The site on this acyl dehydratase from Eubacteriales poses a mixed chemical problem: exposed hydrophobic side chains lie among charged groups and backbone atoms that need polar partners. An 84-residue minibinder has to cover the first without stranding the others. The structures here are models, so every effect on binding is a prediction, not a measurement.

Target sequence: MDYGNSIKKWEEFNVGDSTKYAKTITSADIVIWCGLTGDMNPIHLDREYSRKTQFKDIIVPGIYVLGFISATLGKILGSIYASQTVRFTKPVYVNDTISAESTIIDKLENKRMLKLHTRCANQNEETVLDGEALLYIPRP

Starting binder: GDDDEAEKLLSAFKDYMVESAEELKRSPEYSDADIVAVFRLVLRNFFRQYLDGGGADAATEERAVDEMYEELRRRMRRRGIYLD

The predicted pose of the binder on its target:
Amino acid sequence: MDYGNSIKKWEEFNVGDSTKYAKTITSADIVIWCGLTGDMNPIHLDREYSRKTQFKDIIVPGIYVLGFISATLGKILGSIYASQTVRFTKPVYVNDTISAESTIIDKLENKRMLKLHTRCANQNEETVLDGEALLYIPRP
Amino acid sequence: GDDDEAEKLLSAFKDYMVESAEELKRSPEYSDADIVAVFRLVLRNFFRQYLDGGGADAATEERAVDEMYEELRRRMRRRGIYLD
């Protein structure tokens, strides 16, 4: 896909088309995210607190991982991110490598909406996030 | 008391920020000034959520953030981490 100067037309999108993004998560990512958003939950910032929980360590905010889906959708230039449903299916830890993928599963012709299956998996190929997005494709 | 719990939580947050500082310093994307700005944001958020009982004015908040940051800075320096 040629970024920058090319916006795909509605007719060019096919069911099965996908975009991807991957990142290895660092402690710095968590500190930056919590600083930007105001999320001061100690499960994300206090290792001693987190060690005592069922998770046994600091966990990455689930909504931060959803941001990787936004990165995959942002590759569809000109689209408008209209809605997202999501389930957080496994905890994510610092040093996990997360692969995000958004795949077109339906084209809603009367609304010019792409329906996408949105999934993140860790380095062990385990799903950590699963959901659906709707992207509106404006007329030229 | 409640003050003791907030101080313990703040200390734990500072320890984690020190840990993250090593990673941030290695990253080519962030200057020392960027790292300082992020750390001050975290401390300000902490103040607002856990320490501010009801509408501290801007000067009081800034002084509290300055004090928390100076202690964080000392912790970083003890670990050999220097931010300008």

## Design 1: positions 13, 30 and 50

The mutations are F to L at position 13, Y to V at 30 and Y to L at 50. Binder F13 covers target M40, P42, L45 and D46, Y30 meets target I32, and Y50 hydrogen-bonds to the target's M40 backbone. The design comes out behind in the prediction. No reliable pose emerges, and no single mutation can be blamed.

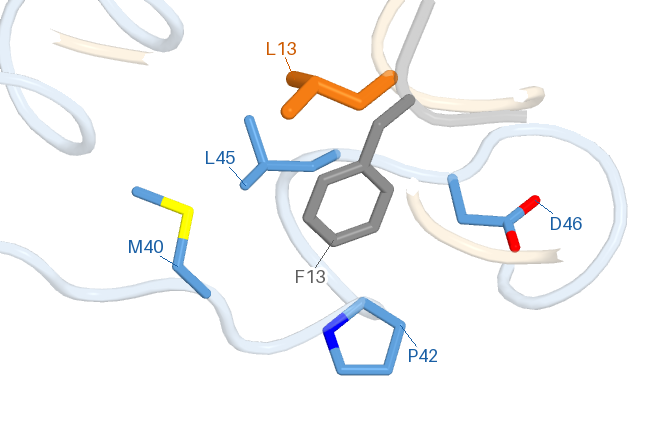
F to L at position 13 beside target M40, P42, L45 and D46, with the old side chain gray, the new orange and the target blue. Throughout, dashed lines are the polar contacts of just the one model drawn; some don't hold up in repeat predictions, and the text doesn't count them.

## Design 2: position 41

L to I at position 41 alters a second-helix residue resting on target G35. Predicted affinity decreases. The binding mode becomes uncertain; perhaps a β-branched side chain fits poorly against glycine's exposed backbone.

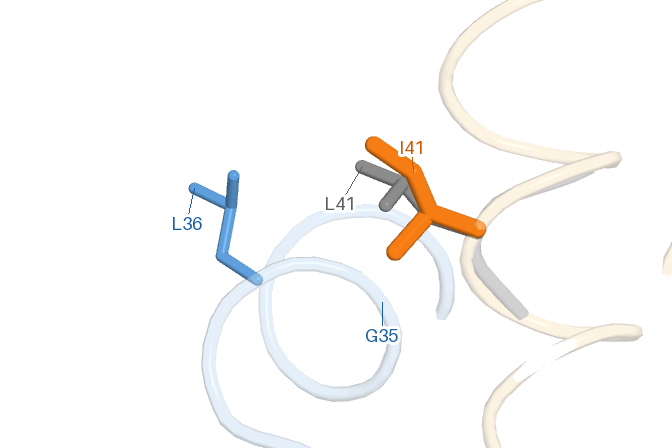
L to I at position 41, overlaid on the earlier pose, near target G35 and L36.

## Design 3: positions 45 and 49

N to Y at position 45 accompanies Q to M at 49. Binder N45 hydrogen-bonds to the backbone of target C34 and G35, while Q49 grazes target G38 and M40. The pair is predicted to be deleterious. Placement is uncertain, but tyrosine probably cannot reproduce the compact amide's bonds.

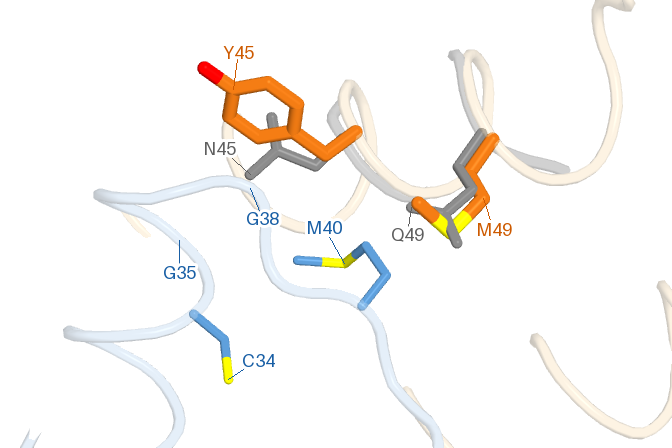
N to Y at position 45 and Q to M at 49, with target C34, G35, G38 and M40.

## Design 4: positions 42 and 50

V to T at position 42 and Y to M at 50 change residues touching target M40's side chain and backbone, respectively. This design is predicted to bind worse. With no trustworthy pose, a poorer fit around that methionine is only a guess.

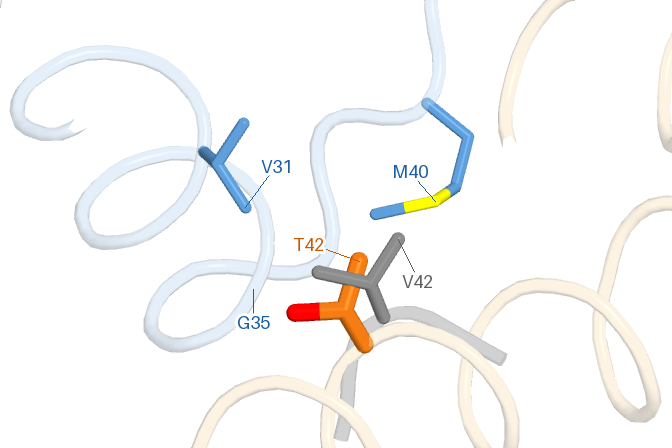
V to T at position 42, near target V31, G35 and M40.

## Design 5: position 16

Y to F at position 16 removes the hydroxyl from a first-helix ring lying against target S27, V31, L45 and I58. Predicted affinity increases, and this becomes the parent sequence. The ring now also reaches target I30 and R47, suggesting that the largely nonpolar pocket accepts it better without a hydroxyl to desolvate.

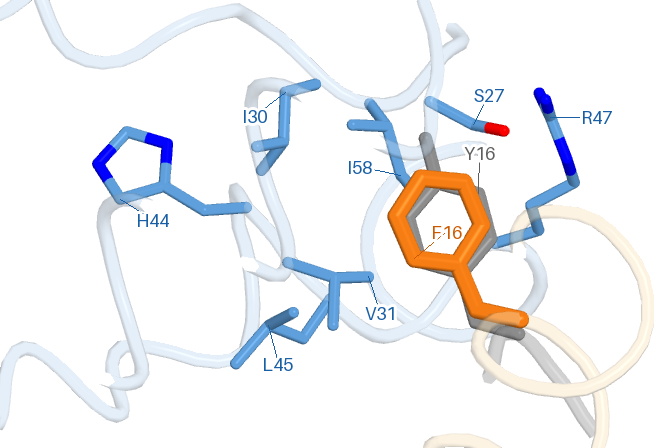
Y to F at position 16 among target S27, I30, V31, L45, R47 and I58.

## Design 6: positions 12 and 23

Next come A to H at position 12 and E to D at 23, where the parent sequence touches target D46 and T26, respectively. The combination is computed to be favorable and is kept. Binder H12 hydrogen-bonds to target D46 and contacts E48, while binder D23 bonds to target S27. Either polar pairing could be responsible.

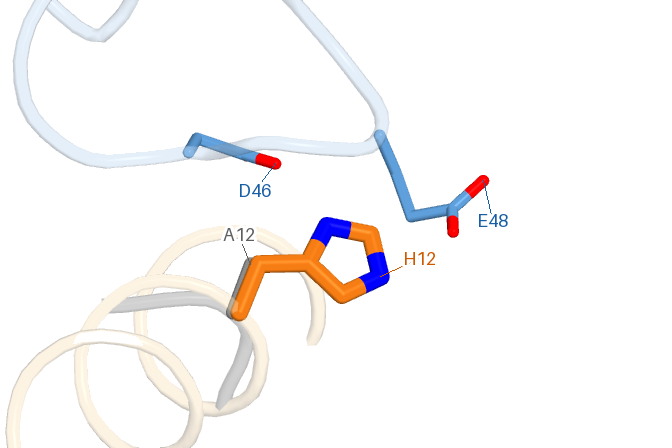
A to H at position 12, beside target D46 and E48.

## Design 7: positions 13 and 23

F to G at position 13 strips the ring from the target's M40–D46 patch, and D to A at 23 removes the group bonded to target S27. The design comes out far behind in the prediction. Both replacements make only glancing contact, and glycine may also destabilize the helix.

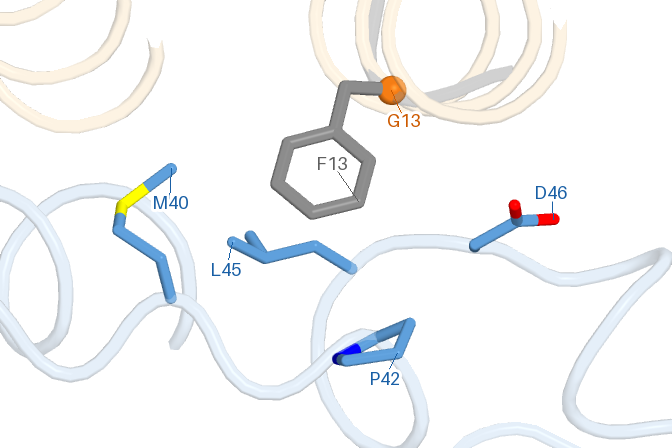
F to G at position 13, facing target M40, P42, L45 and D46.

## Design 8: positions 13 and 49

F to R at position 13, over that same patch, joins Q to E at 49, which skims target G38 and M40. Predicted affinity decreases sharply. Binder R13 gains a salt bridge to target D46 and a bond to the M40 backbone, but binder L9, E49 and Y50 lose contacts. The new pairings may not repay that disruption.

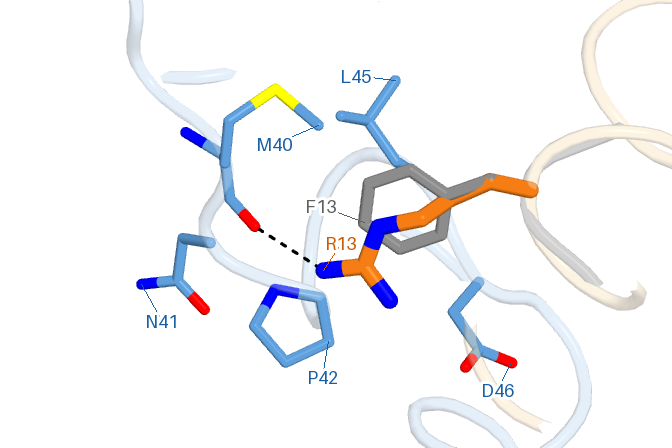
R replacing F at position 13, among target M40, P42, L45 and D46.

## Design 9: position 34

D to Q at position 34 changes a second-helix residue with no consistent target partner. It is predicted to be neutral and is not kept. Glutamine finds no partner either, and binder N45 loses its bond to target C34 at little apparent cost.

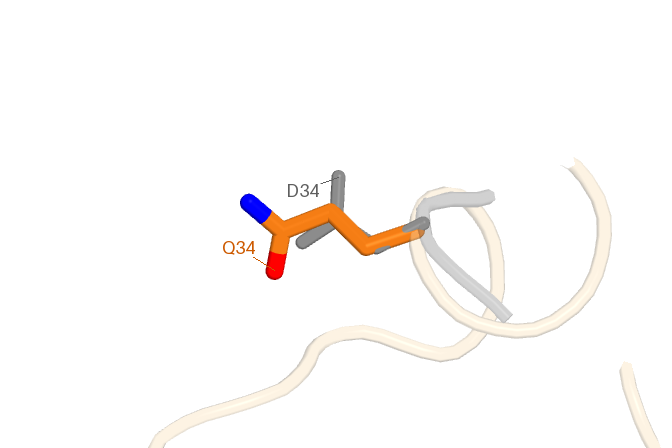
D to Q at position 34, with no target residue close enough to draw.

## Design 10: positions 9, 13 and 24

The mutations are L to R at position 9, F to T at 13 and L to A at 24. The old residues cover target P42 and D46, the M40–D46 patch, and A28, respectively. The design is predicted to bind better and becomes the parent sequence.

Binder R9 still meets target P42, while T13 and A24 make little contact. Elsewhere, binder D23 bonds to the target's S27 backbone, Y30 bonds to target D29, and F46 reaches target M40. The helices may settle differently; evidently a ring at position 13 is dispensable in this setting.

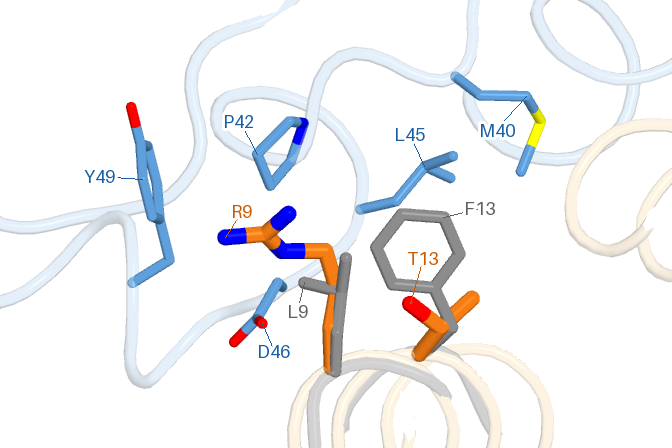
F to T at position 13 and L to R at 9, near target M40, P42, L45, D46 and Y49.

## Design 11: position 39

F to H at position 39 swaps a ring resting on target V31. Predicted affinity is essentially unchanged, and the parent sequence stays. Histidine only brushes the valine, so this contact probably contributes little.

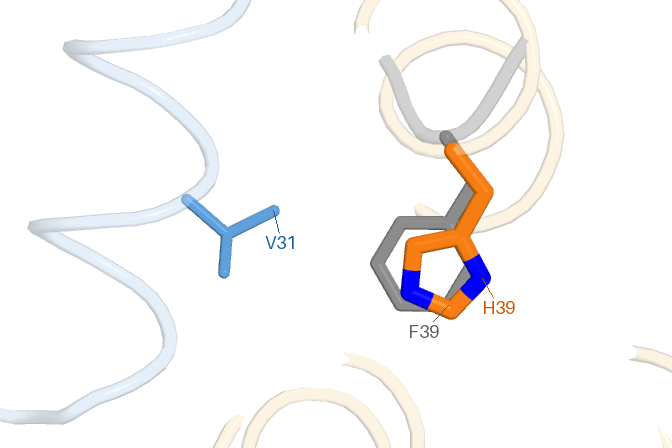
F to H at position 39, beside target V31.

## Design 12: position 38

V to A at position 38 trims a side chain touching target I32. The mutation is predicted to be beneficial and is carried forward. Alanine keeps the contact, while binder Q49 gains a bond to the target's G38 backbone and binder Y50 loses its bond to target M40. Less bulk may let the second helix seat more comfortably.

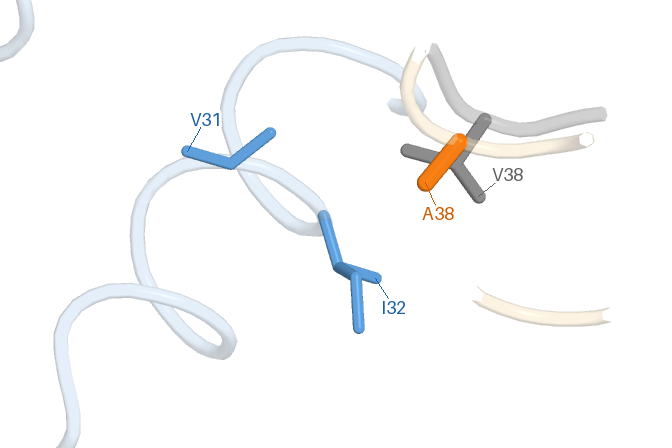
V to A at position 38, against target V31 and I32.

## Design 13: positions 19 and 24

E to H at position 19 replaces the salt-bridge partner of target R47, and A to L at 24 enlarges a residue just reaching target A28. The pair is computed to be strongly unfavorable. Leucine restores contact with A28, but histidine hardly engages R47. The lost charge pair is a plausible cause, though leucine's bulk could contribute.

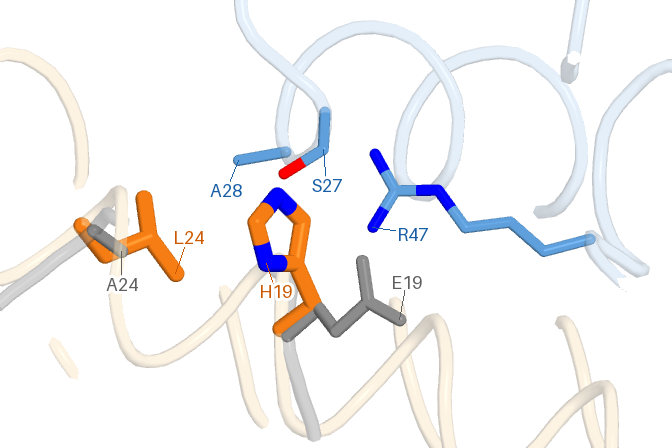
E to H at position 19 and A to L at 24, with target S27, A28 and R47.

## Design 14: positions 35 and 39

I to M at position 35, which lightly touches target A28 and I32, comes with F to H at 39, against target V31. The design comes out ahead in the prediction, and both mutations are kept. Binder M35 nestles against A28 and I32, and the backbone of binder E19 and S20 bonds to target S27. Since histidine alone was neutral earlier, methionine's flexible reach is the likelier explanation.

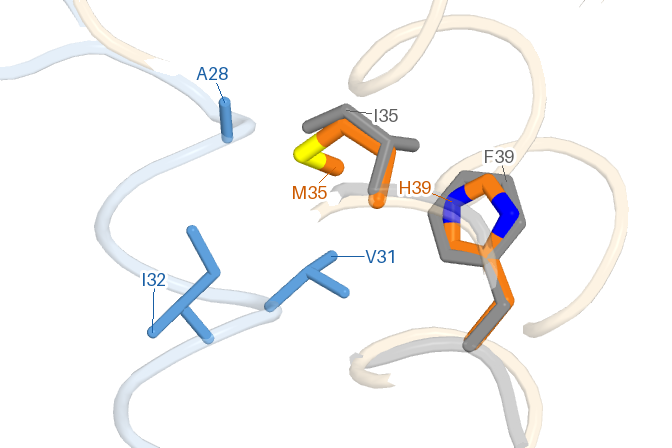
I to M at position 35 and F to H at 39, near target A28, V31 and I32.

## Design 15: position 23

D to P at position 23 replaces a residue touching target T26 and bonded to S27's side chain and backbone. Predicted affinity decreases. Proline makes no lasting contact, and the neighboring backbone bonds to S27 disappear too, perhaps because it distorts the helix.

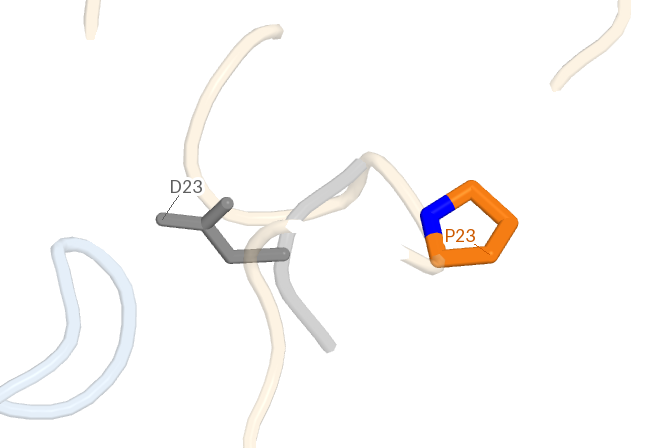
D to P at position 23, with the old binder overlaid on the new pose and no target residue close enough to draw.

## Design 16: positions 16 and 45

F to Y at position 16 returns the hydroxyl to the pocket by target I30 and L45, and N to E at 45 replaces the amide bonded to target C34 and G35. The design is predicted to bind worse. Tyrosine loses target I30 and R47, consistent with the earlier comparison. Glutamate touches target G38 and M40 but cannot donate hydrogen bonds to backbone carbonyls, so both mutations may cost something.

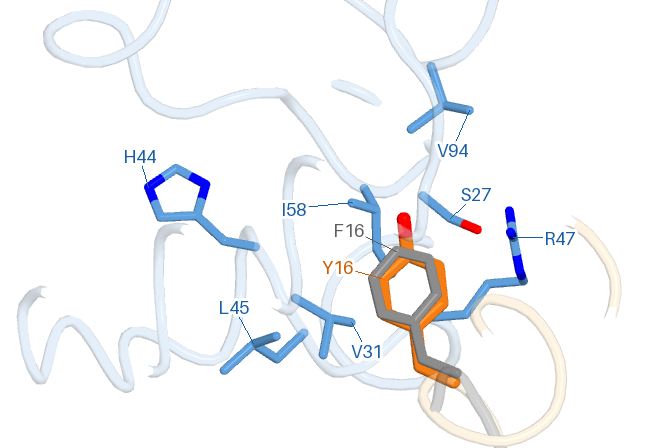
F to Y at position 16 among target S27, V31, L45, R47 and I58.

## Design 17: positions 9, 20 and 41

Here the mutations are R to V at position 9, S to F at 20 and L to N at 41. The old residues contact target P42, the S27/A28/V31 cluster, and G35, respectively. Predicted affinity decreases steeply. Valine scarcely reaches P42, asparagine stays on G35, and several bonds to S27 vanish. Phenylalanine may crowd that serine's surroundings, though its effect is not isolated.

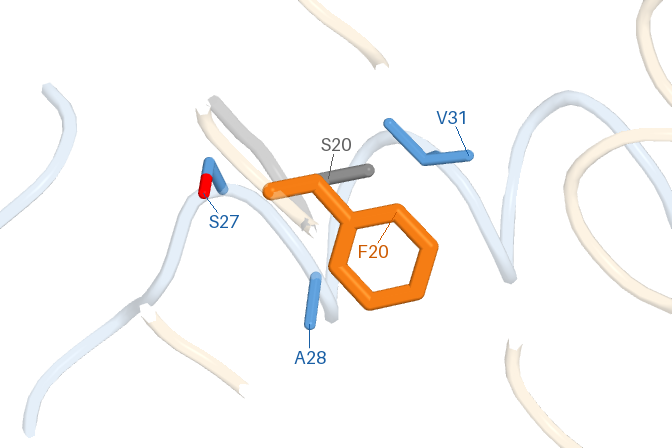
S to F at position 20, beside target S27, A28 and V31.

## Design 18: position 29

E to R at position 29 reverses a loop charge that pairs with target K23 but lies near target D29. The mutation is predicted to be neutral and is not kept. Arginine bridges to D29 and bonds to the target's T24 backbone but sits near K23, apparently trading one attraction and repulsion for another.

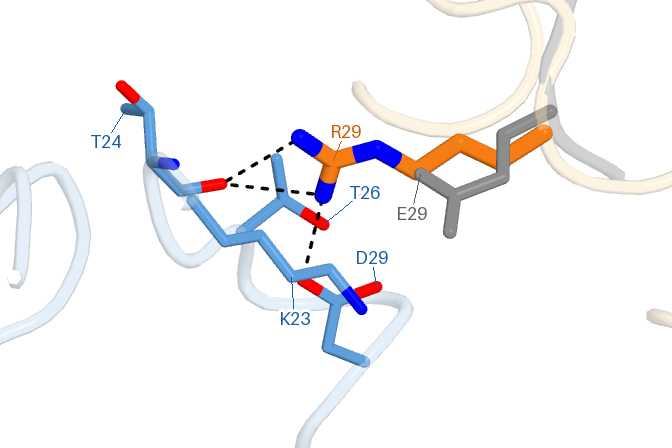
E to R at position 29 among target K23, T24, T26 and D29.

## What the target wants

The best overall is design 14, which comes out far ahead of the start in the prediction, with a confidently modeled interface.

Final binder: GDDDEAEKRLSHTKDFMVESAEDAKRSPEYSDADMVAAHRLVLRNFFRQYLDGGGADAATEERAVDEMYEELRRRMRRRGIYLD

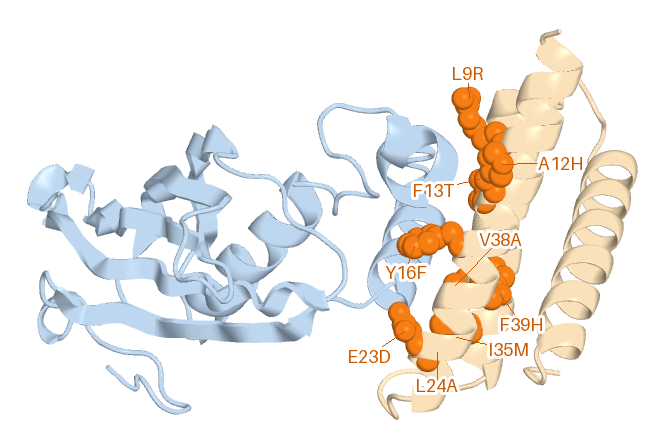
The final complex, with the target pale blue, the binder pale orange and the mutated side chains as orange spheres.

On the binder's first helix, the predictions favor phenylalanine over tyrosine at 16, in the pocket formed by target I30, V31, L45 and I58. Around it they favor polar partners: H12 for target D46, E19 for target R47, and a small S20 and hydrogen-bonding D23 for target S27. Of these, only position 23 was tested alone.

On the second helix, they favor flexible M35 and small A38 against target I32, L41 over target G35, and an amide at 45 for the target backbone, with V42 and F46 covering target M40. Binder positions 29, 34 and 39 tolerate the substitutions tried.

The models argue against proline at 23 and isoleucine at 41 and, less directly, against bulk at 20, glycine or arginine at 13, and giving up the acid at 19.